Student: The target is an alcohol dehydrogenase from the Closterium peracerosum-strigosum-littorale complex: MALRQILRSSPLPSPSTFSTPLRLLSTAHSLLASTPLAPGSVVVQSNADSPTGQALIQEAKQRGLKTINIIPDQAGSGETIERLKRLGGDVVVTESYCKTWFLPRVVSDLPKPALGVTATEGAAATAVAKLVAPGGTLVAYGGVKLSGKVVYGGAERRPVAWGDYLKGRKLALKSV

The starting design is a 77-residue minibinder: MAEKLARLSPRNRERALREFEEKARQLAAFMRFEAAHGHHHGHGHGISDEEFEAILEEEFDEIVLIYSIRDAQEAAQ

Structure prediction before any mutation:
């Protein structure tokens, strides 16, 4: 079948055309390998609508894990939420929703996350870290180091260094 | 609660208490609003008294942590 070549619209296939899902699954595997996760464990992530975030949802579901998925506030977030739920996301919320008193109502039936994953700094990373159980693991990837200050956003203007915050929360920090 | 607050400096203990009281007021107001309007659109269960206390305890612990870090910073200067 010529579909492989036709899909490129060019004479030579790009190596990334058919390996992109494999790279995303490999990244998701590495993130989930950052800490031991028993079946039924919960993983929370920021930027869940990204290609890596969607791969994590799928891989976690195959492993019998639950996910809490945070997406940026942007136009069309309702459609994105429904799409990620269909993909297997157990909880999908916006960053703004994480600051509301509604958040406990959607996460209270799940165990506290053993693993948090963030591809950003700022308020999204803070929302992830606040949901991780004491003694849990926070993973930064995509070049993120969490070397600055914790950002709460909104009216909460008490910045503290990530290192001090993580120590107080008893969270291990890893990079992938 | 009282033991965790006692570890803060007097100034930051008072600040932590004020911040916690404001959060508790906000949650109580939210619960009254929810009781009056909250059986619609995906909010299918109420928050029990035990869940309410747990939410406040988590907020309290976060506030105390922040001010304990601030105390340590101020003592290092």
């Amino acid at each position: 079948m010529a579909l492989r070549q036709i899909l490129r619209s060019s004479p030579l296939p790009s190596p990334s055309t058919f390996s992109t899902p494999l790279r995303l699954l490999s990244t998701a595997h590495s993130l989930l390998a950052s800490t031991p996760l028993a079946p039924g464990s919960v993983v929370v992530q920021s930027n869940a609508d990204s290609p890596t975030g969607q791969a994590l949802i799928q891989e976690a579901k195959q492993r019998g894990l639950k996910t809490i998925n945070i997406i940026p506030d942007q136009a069309g977030s309702g459609e994105t939420i429904e799409r990620l739920k269909r993909l297997g996301g157990d909880v999908v919320v916006t960053e703004s929703y994480c600051k509301t008193w509604f958040l406990p109502r959607v996460v209270s039936d799940l165990p506290k996350p053993a693993l948090g994953v963030t591809a950003t700094e700022g308020a999204a990373a803070t929302a992830v870290a606040k949901l991780v159980a004491p003694g849990g693991t926070l993973v930064a990837y995509g070049g993120v180091k969490l070397s600055g200050k914790v950002v709460y956003g909104g009216a909460e203007r008490r910045p503290v260094a990530w290192g001090d915050y993580l120590k107080g929360r008893k969270l291990a920090l890893k990079s992938v | 609660m009282a033991e965790k607050l006692a570890r803060l400096s007097p100034r930051n203990r008072e600040r932590a208490l004020r911040e916690f009281e404001e959060k508790a007021r906000q949650l109580a107001a939210f619960m009254r609003f929810e009781a009056a309007h909250g059986h619609h659109h995906g909010h299918g269960h109420g928050i029990s008294d035990e869940e309410f206390e747990a939410i406040l305890e988590e907020e309290f612990d976060e506030i105390v942590l922040i001010y304990s870090i601030r105390d340590a910073q101020e003592a290092a200067q």

Where do they meet?

Tutor: Binder helix 2 lies against target Trp101 and Phe102, and the following loop meets target Arg105. Helix 3 runs from Trp101 across to target Val160 and Tyr165. Every residue we discuss above 100 is the target's, and the rest are the binder's. All structures and binding effects here are computed, not measured.

Student: Binder Glu58 forms a salt bridge with target Lys112. Does E58D damage binding?

Tutor: It doesn't; predicted binding is stable. The shorter aspartate keeps the bridge, suggesting that either acid can serve. The starting design stays.

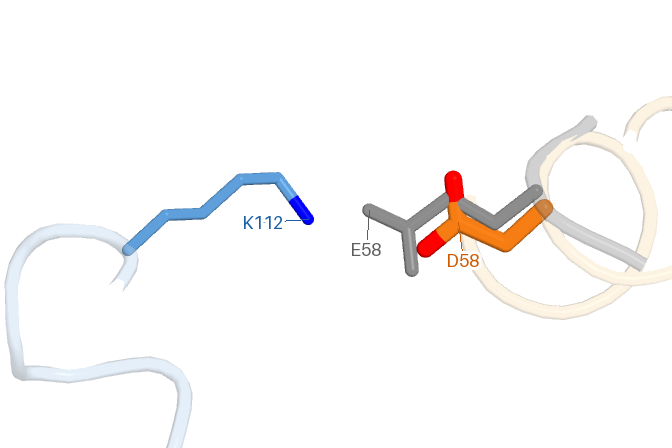
E58D beside target Lys112, with the old side chain gray, the new one orange and target residues blue. In every panel, a dashed line is a polar contact in that particular model; the description keeps to bonds found in a majority of the models.

Student: Leu27 touches Trp101, Glu62 hydrogen-bonds to Tyr152 and Tyr165, Ile69 meets Val160 and Asp164, and Arg70 sits near Arg158. Could L27Y+E62A+I69T+R70M tighten the hold?

Tutor: No, the predicted hold is far looser, so the set is dropped. The variant cannot be placed reliably, and this round cannot single out a culprit.

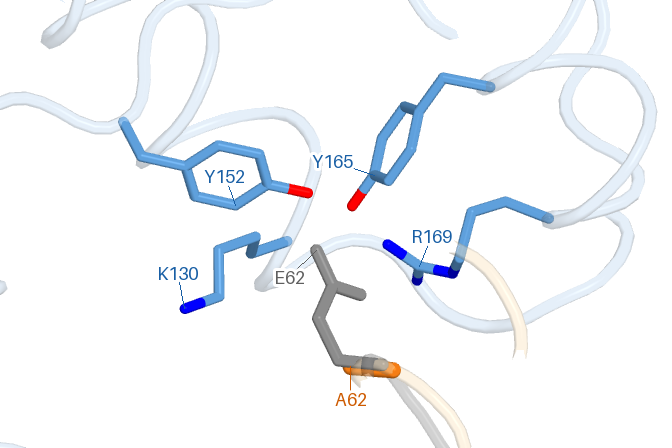
E62A laid onto the earlier pose, with target Lys130, Tyr152, Tyr165 and Arg169.

Student: True or false: E62A alone, removing the acid that meets those tyrosines, makes binding less tight.

Tutor: True, it is predicted to bind less tightly, and Glu62 stays. The pose is again uncertain, but alanine cannot make those side-chain hydrogen bonds, a plausible cost.

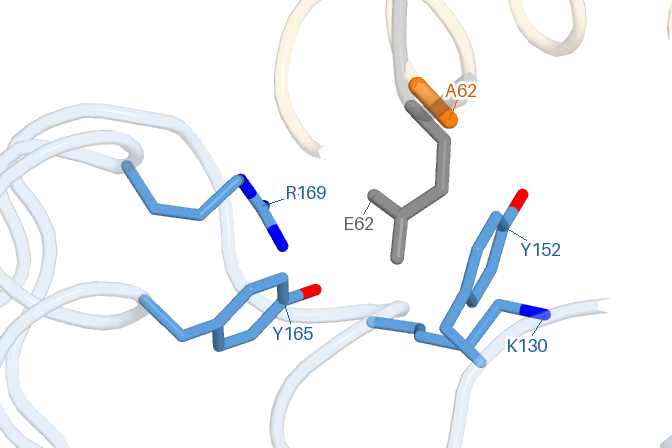
E62A with target Lys130, Tyr152, Tyr165 and Arg169.

Student: Leu65 rests against Tyr165, Gly168 and Arg169. Imagine changing only that, with L65F. How would affinity compare?

Tutor: Expected affinity is lower, so Leu65 remains. No dependable pose emerges, though a rigid ring may fit poorly so close to the target helix.

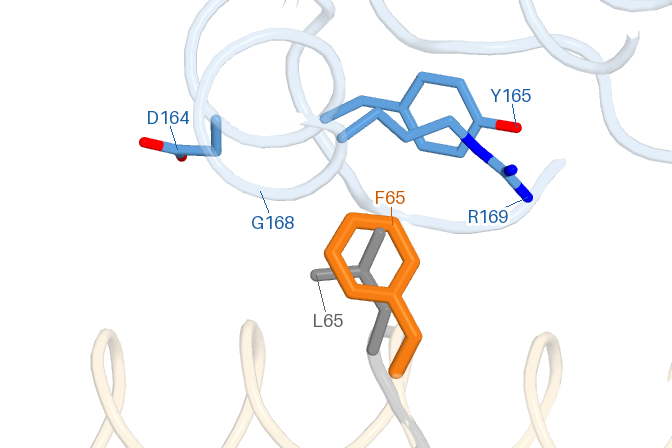
L65F with target Asp164, Tyr165, Gly168 and Arg169.

Student: Return to Leu27, against Trp101. Does L27Y by itself harm binding?

Tutor: It doesn't; modelled binding holds steady, and Leu27 is retained. Tyrosine still touches Trp101, although binder Ile55 and Glu59 lose contact with it. The larger side chain seems tolerated without adding anything.

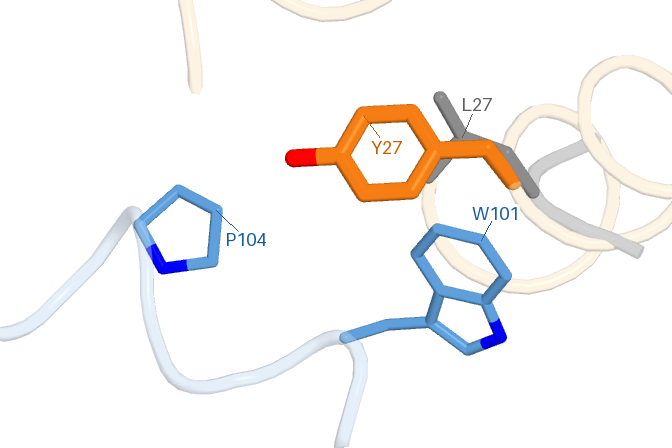
L27Y with target Trp101 and Pro104.

Student: Glu19 lies near like-charged Glu156, and Phe30 covers Trp101 and Phe102. Changing them along with Leu27 and Ile69, could E19L+L27N+F30L+I69L grip more tightly?

Tutor: No, the computed grip is looser, and none is kept. Leu19 reaches Tyr152, Asn27 hydrogen-bonds to Trp101's backbone, and Leu69 adds Tyr165, but Leu30 retains only Phe102. Losing aromatic packing on Trp101 may outweigh the gains, though the effects cannot be separated.

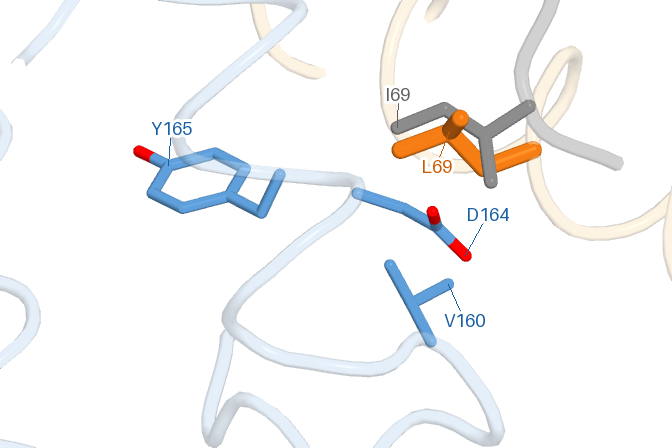
I69L with target Val160, Asp164 and Tyr165.

Student: Gln73 just grazes Asp164. True or false: Q73E weakens binding.

Tutor: False; it is predicted to bind more tightly and becomes the best design so far. Glu73 puts a negative charge near Asp164, which would normally repel it, so the contacts don't explain the gain.

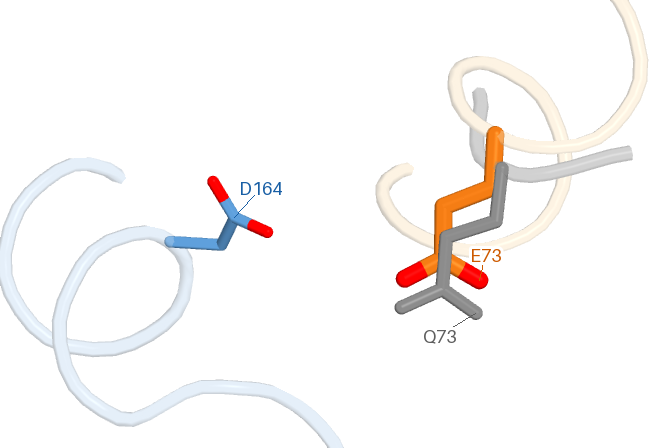
Q73E with target Asp164.

Student: Glu19 now brushes Glu156, Glu51 brushes Ser108, and Glu59 skims Trp101 and Lys130. Arg70 remains near Arg158. How would affinity compare with E19Q+E51Q+E59S+R70I?

Tutor: Predicted affinity is far lower, and the set is discarded. Gln19 changes little, Gln51 hydrogen-bonds to Ser108, Ile70 lies against Arg158, and Ser59 has no lasting contact. These contacts don't account for the drop. Removing three acids might suit this lysine- and arginine-rich site poorly.

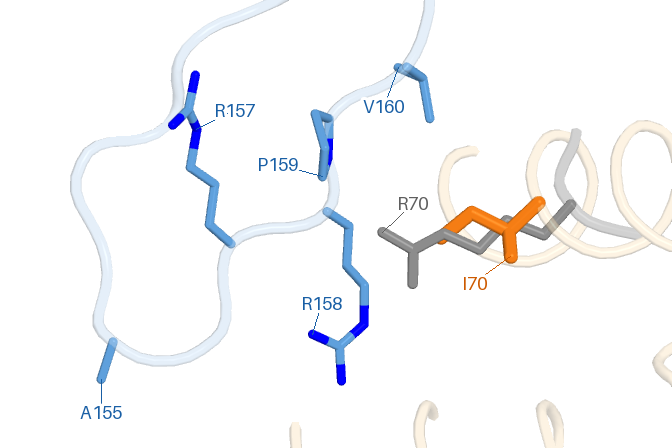
R70I with target Arg157, Arg158 and Val160.

Student: Gln26 leans on Trp101. Does Q26E damage binding?

Tutor: It doesn't; computed binding improves, and Q26E is carried forward with Q73E. Glu26 still touches Trp101, while binder His45 loses its backbone hydrogen bond to Arg105. Attraction to the positive site could be responsible, since no new contact explains it.

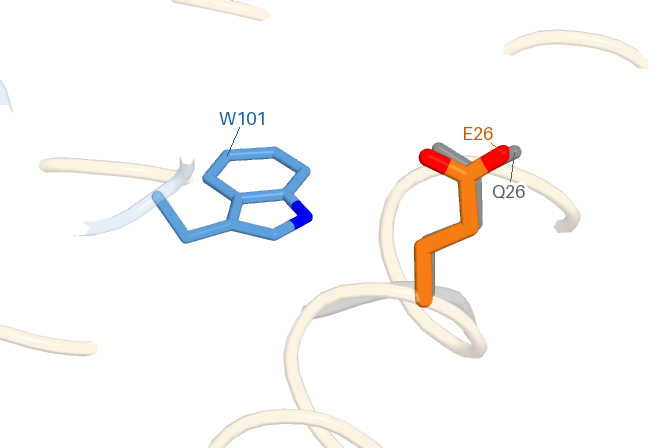
Q26E with target Trp101.

Student: Glu21, Asp49 and Phe52 make no consistent target contact, while Arg70 presses against Arg158. Could E21R+D49P+F52Y+R70M give a tighter hold?

Tutor: Yes, the predicted hold is tighter, and all four join the best design so far. Tyr52 hydrogen-bonds to Trp101's backbone and nestles against Trp101 and Pro104. Met70 contacts Arg158 without charge repulsion, and binder His45 now bonds to Arg105 and Asp109. Arg21 and Pro49 stay off the interface. The tyrosine hydroxyl and the relieved repulsion are plausible contributors, but neither is tested alone.

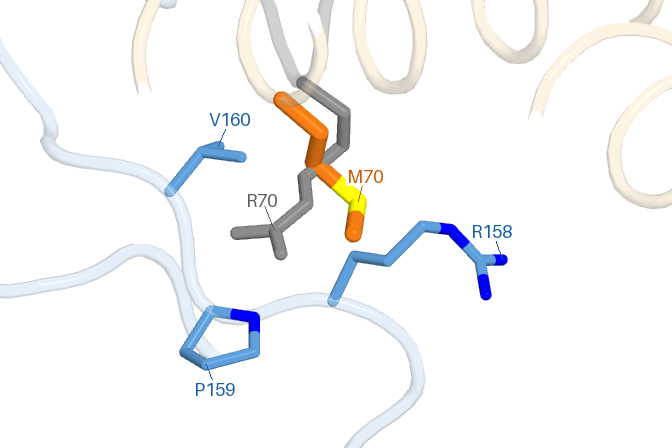
R70M with target Arg158, Pro159 and Val160.

Student: In the binder loop, His40 now hydrogen-bonds to Arg105. True or false: H40G binds less tightly.

Tutor: False; modelled binding is roughly equal, so His40 stays. Glycine loses the contact, while binder Tyr67 gains hydrogen bonds to the backbone of Glu156 and Arg157. The histidine's bond may be dispensable, or compensated for.

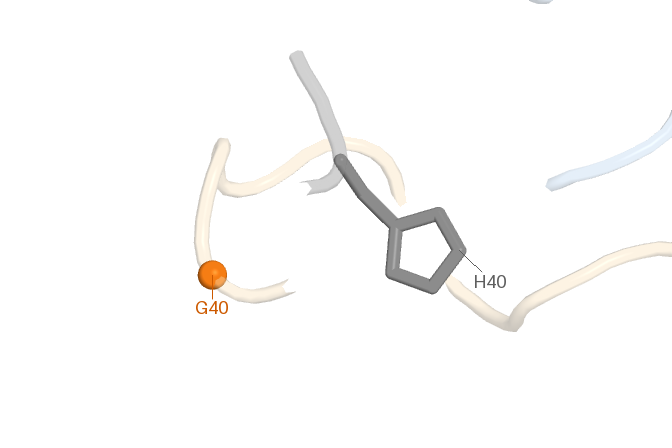
H40G, with the old binder laid onto the new pose and no target residue near enough to draw.

Student: Glu59 now forms a salt bridge with Lys130. Imagine E59Q as the only difference. What happens to affinity?

Tutor: Expected affinity is comparable, and Glu59 remains. Glutamine trades the bridge for contact with Trp101, suggesting this charge pair is not essential.

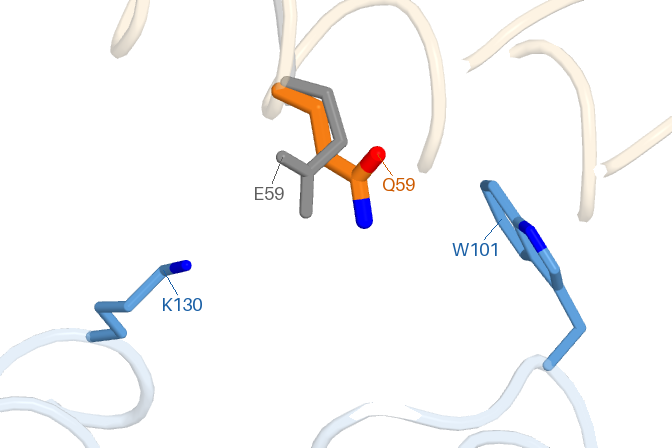
E59Q with target Trp101 and Lys130.

Student: His45 bonds backbone to backbone with Arg105 and also hydrogen-bonds to Asp109. Does H45Y hurt binding?

Tutor: It does; predicted binding suffers, so His45 is kept. Tyr45 loses both bonds and scarcely reaches Arg105, and binder Tyr52 comes away from Trp101. The bigger ring probably unsettles the loop and its neighbors.

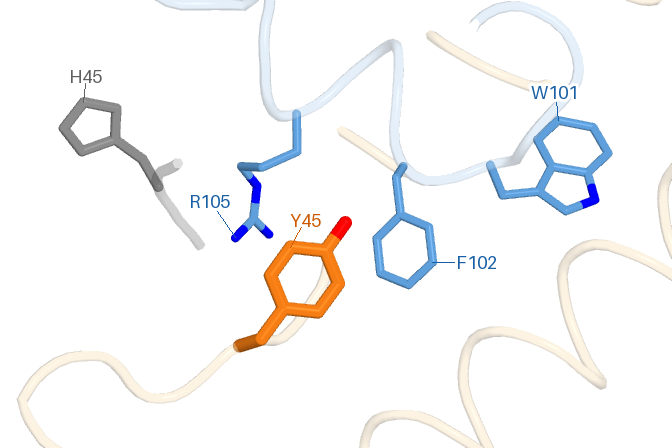
H45Y, with the old binder laid onto the new pose, beside target Trp101, Phe102 and Arg105.

Student: Phe30, Leu65 and Ile69 have their original partners, and Glu73 sits near Asp164. Could F30L+L65F+I69L+E73D strengthen the hold?

Tutor: No, the computed hold is far looser, and nothing carries forward. Leu30 loses Trp101, Phe65 loses Arg169, and Asp73 has no stable contact, while Leu69 keeps its partners. The Glu58 bridge to Lys112 also disappears. L65F is a suspect, being unfavorable alone, but the others may contribute.

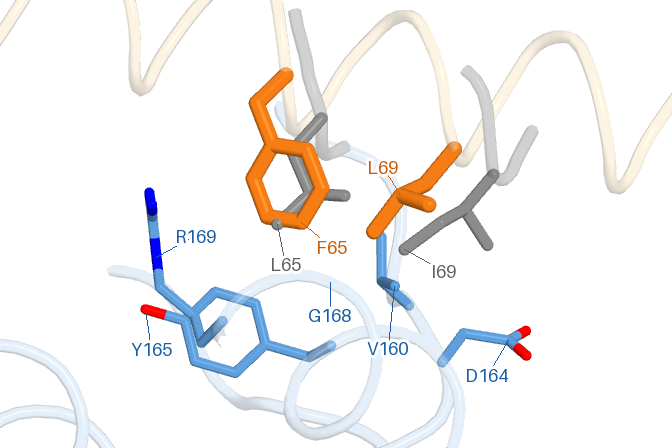
L65F+I69L with target Val160, Asp164, Tyr165, Gly168 and Arg169.

Student: Gly44 lightly touches Arg105. True or false: G44V binds less tightly than the best design so far.

Tutor: False; predicted binding is about equal, and Gly44 stays. Valine makes no persistent contact. Binder His45 loses its backbone bond to Arg105, perhaps offset by Tyr67 settling against Arg157.

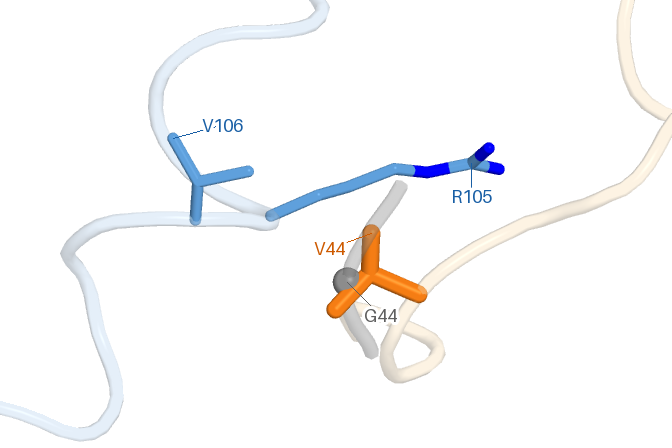
G44V with target Arg105 and Val106.

Student: Which design is best overall?

Tutor: The one carrying E21R+Q26E+D49P+F52Y+R70M+Q73E, predicted to bind far better than the start, with a confidently modelled interface: MAEKLARLSPRNRERALREFREKARELAAFMRFEAAHGHHHGHGHGISPEEYEAILEEEFDEIVLIYSIMDAEEAAQ

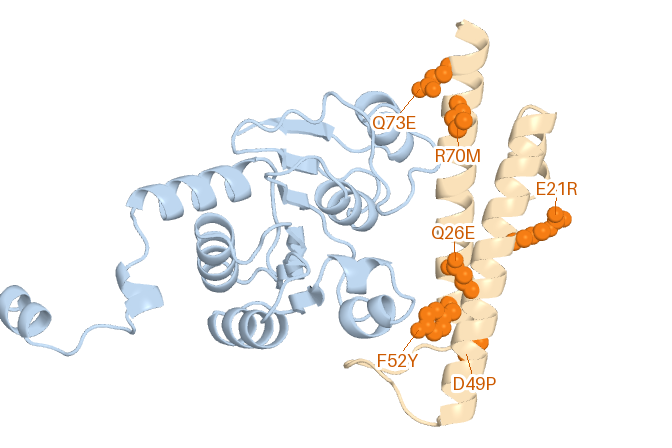
The final complex, with the target pale blue, the binder pale orange and side chains that differ from the start as orange spheres.

Student: What does this target want from a binder?

Tutor: The predictions favor two packed patches. Around target Trp101, Phe102 and Pro104, that means hydrophobic side chains at binder positions 27, 47 and 55, and probably an aromatic at 30 and a tyrosine at 52 to bond with the backbone. Around target Val160 and Tyr165, it means a hydrogen-bonding glutamate at 62, leucine at 65 and isoleucines at 66 and 69.

They also favor histidine at 45 to fasten the loop to Arg105 and Asp109, and glutamates at 26 and 73, for less clear reasons. Uncharged methionine at 70 seems to suit Arg158, though it is only tested in combination. Positions 40, 44, 58 and 59 tolerate the single substitutions tried.

The predictions argue against trimming Glu62 to alanine, putting large rings at 45 or 65, and possibly removing several acids at once.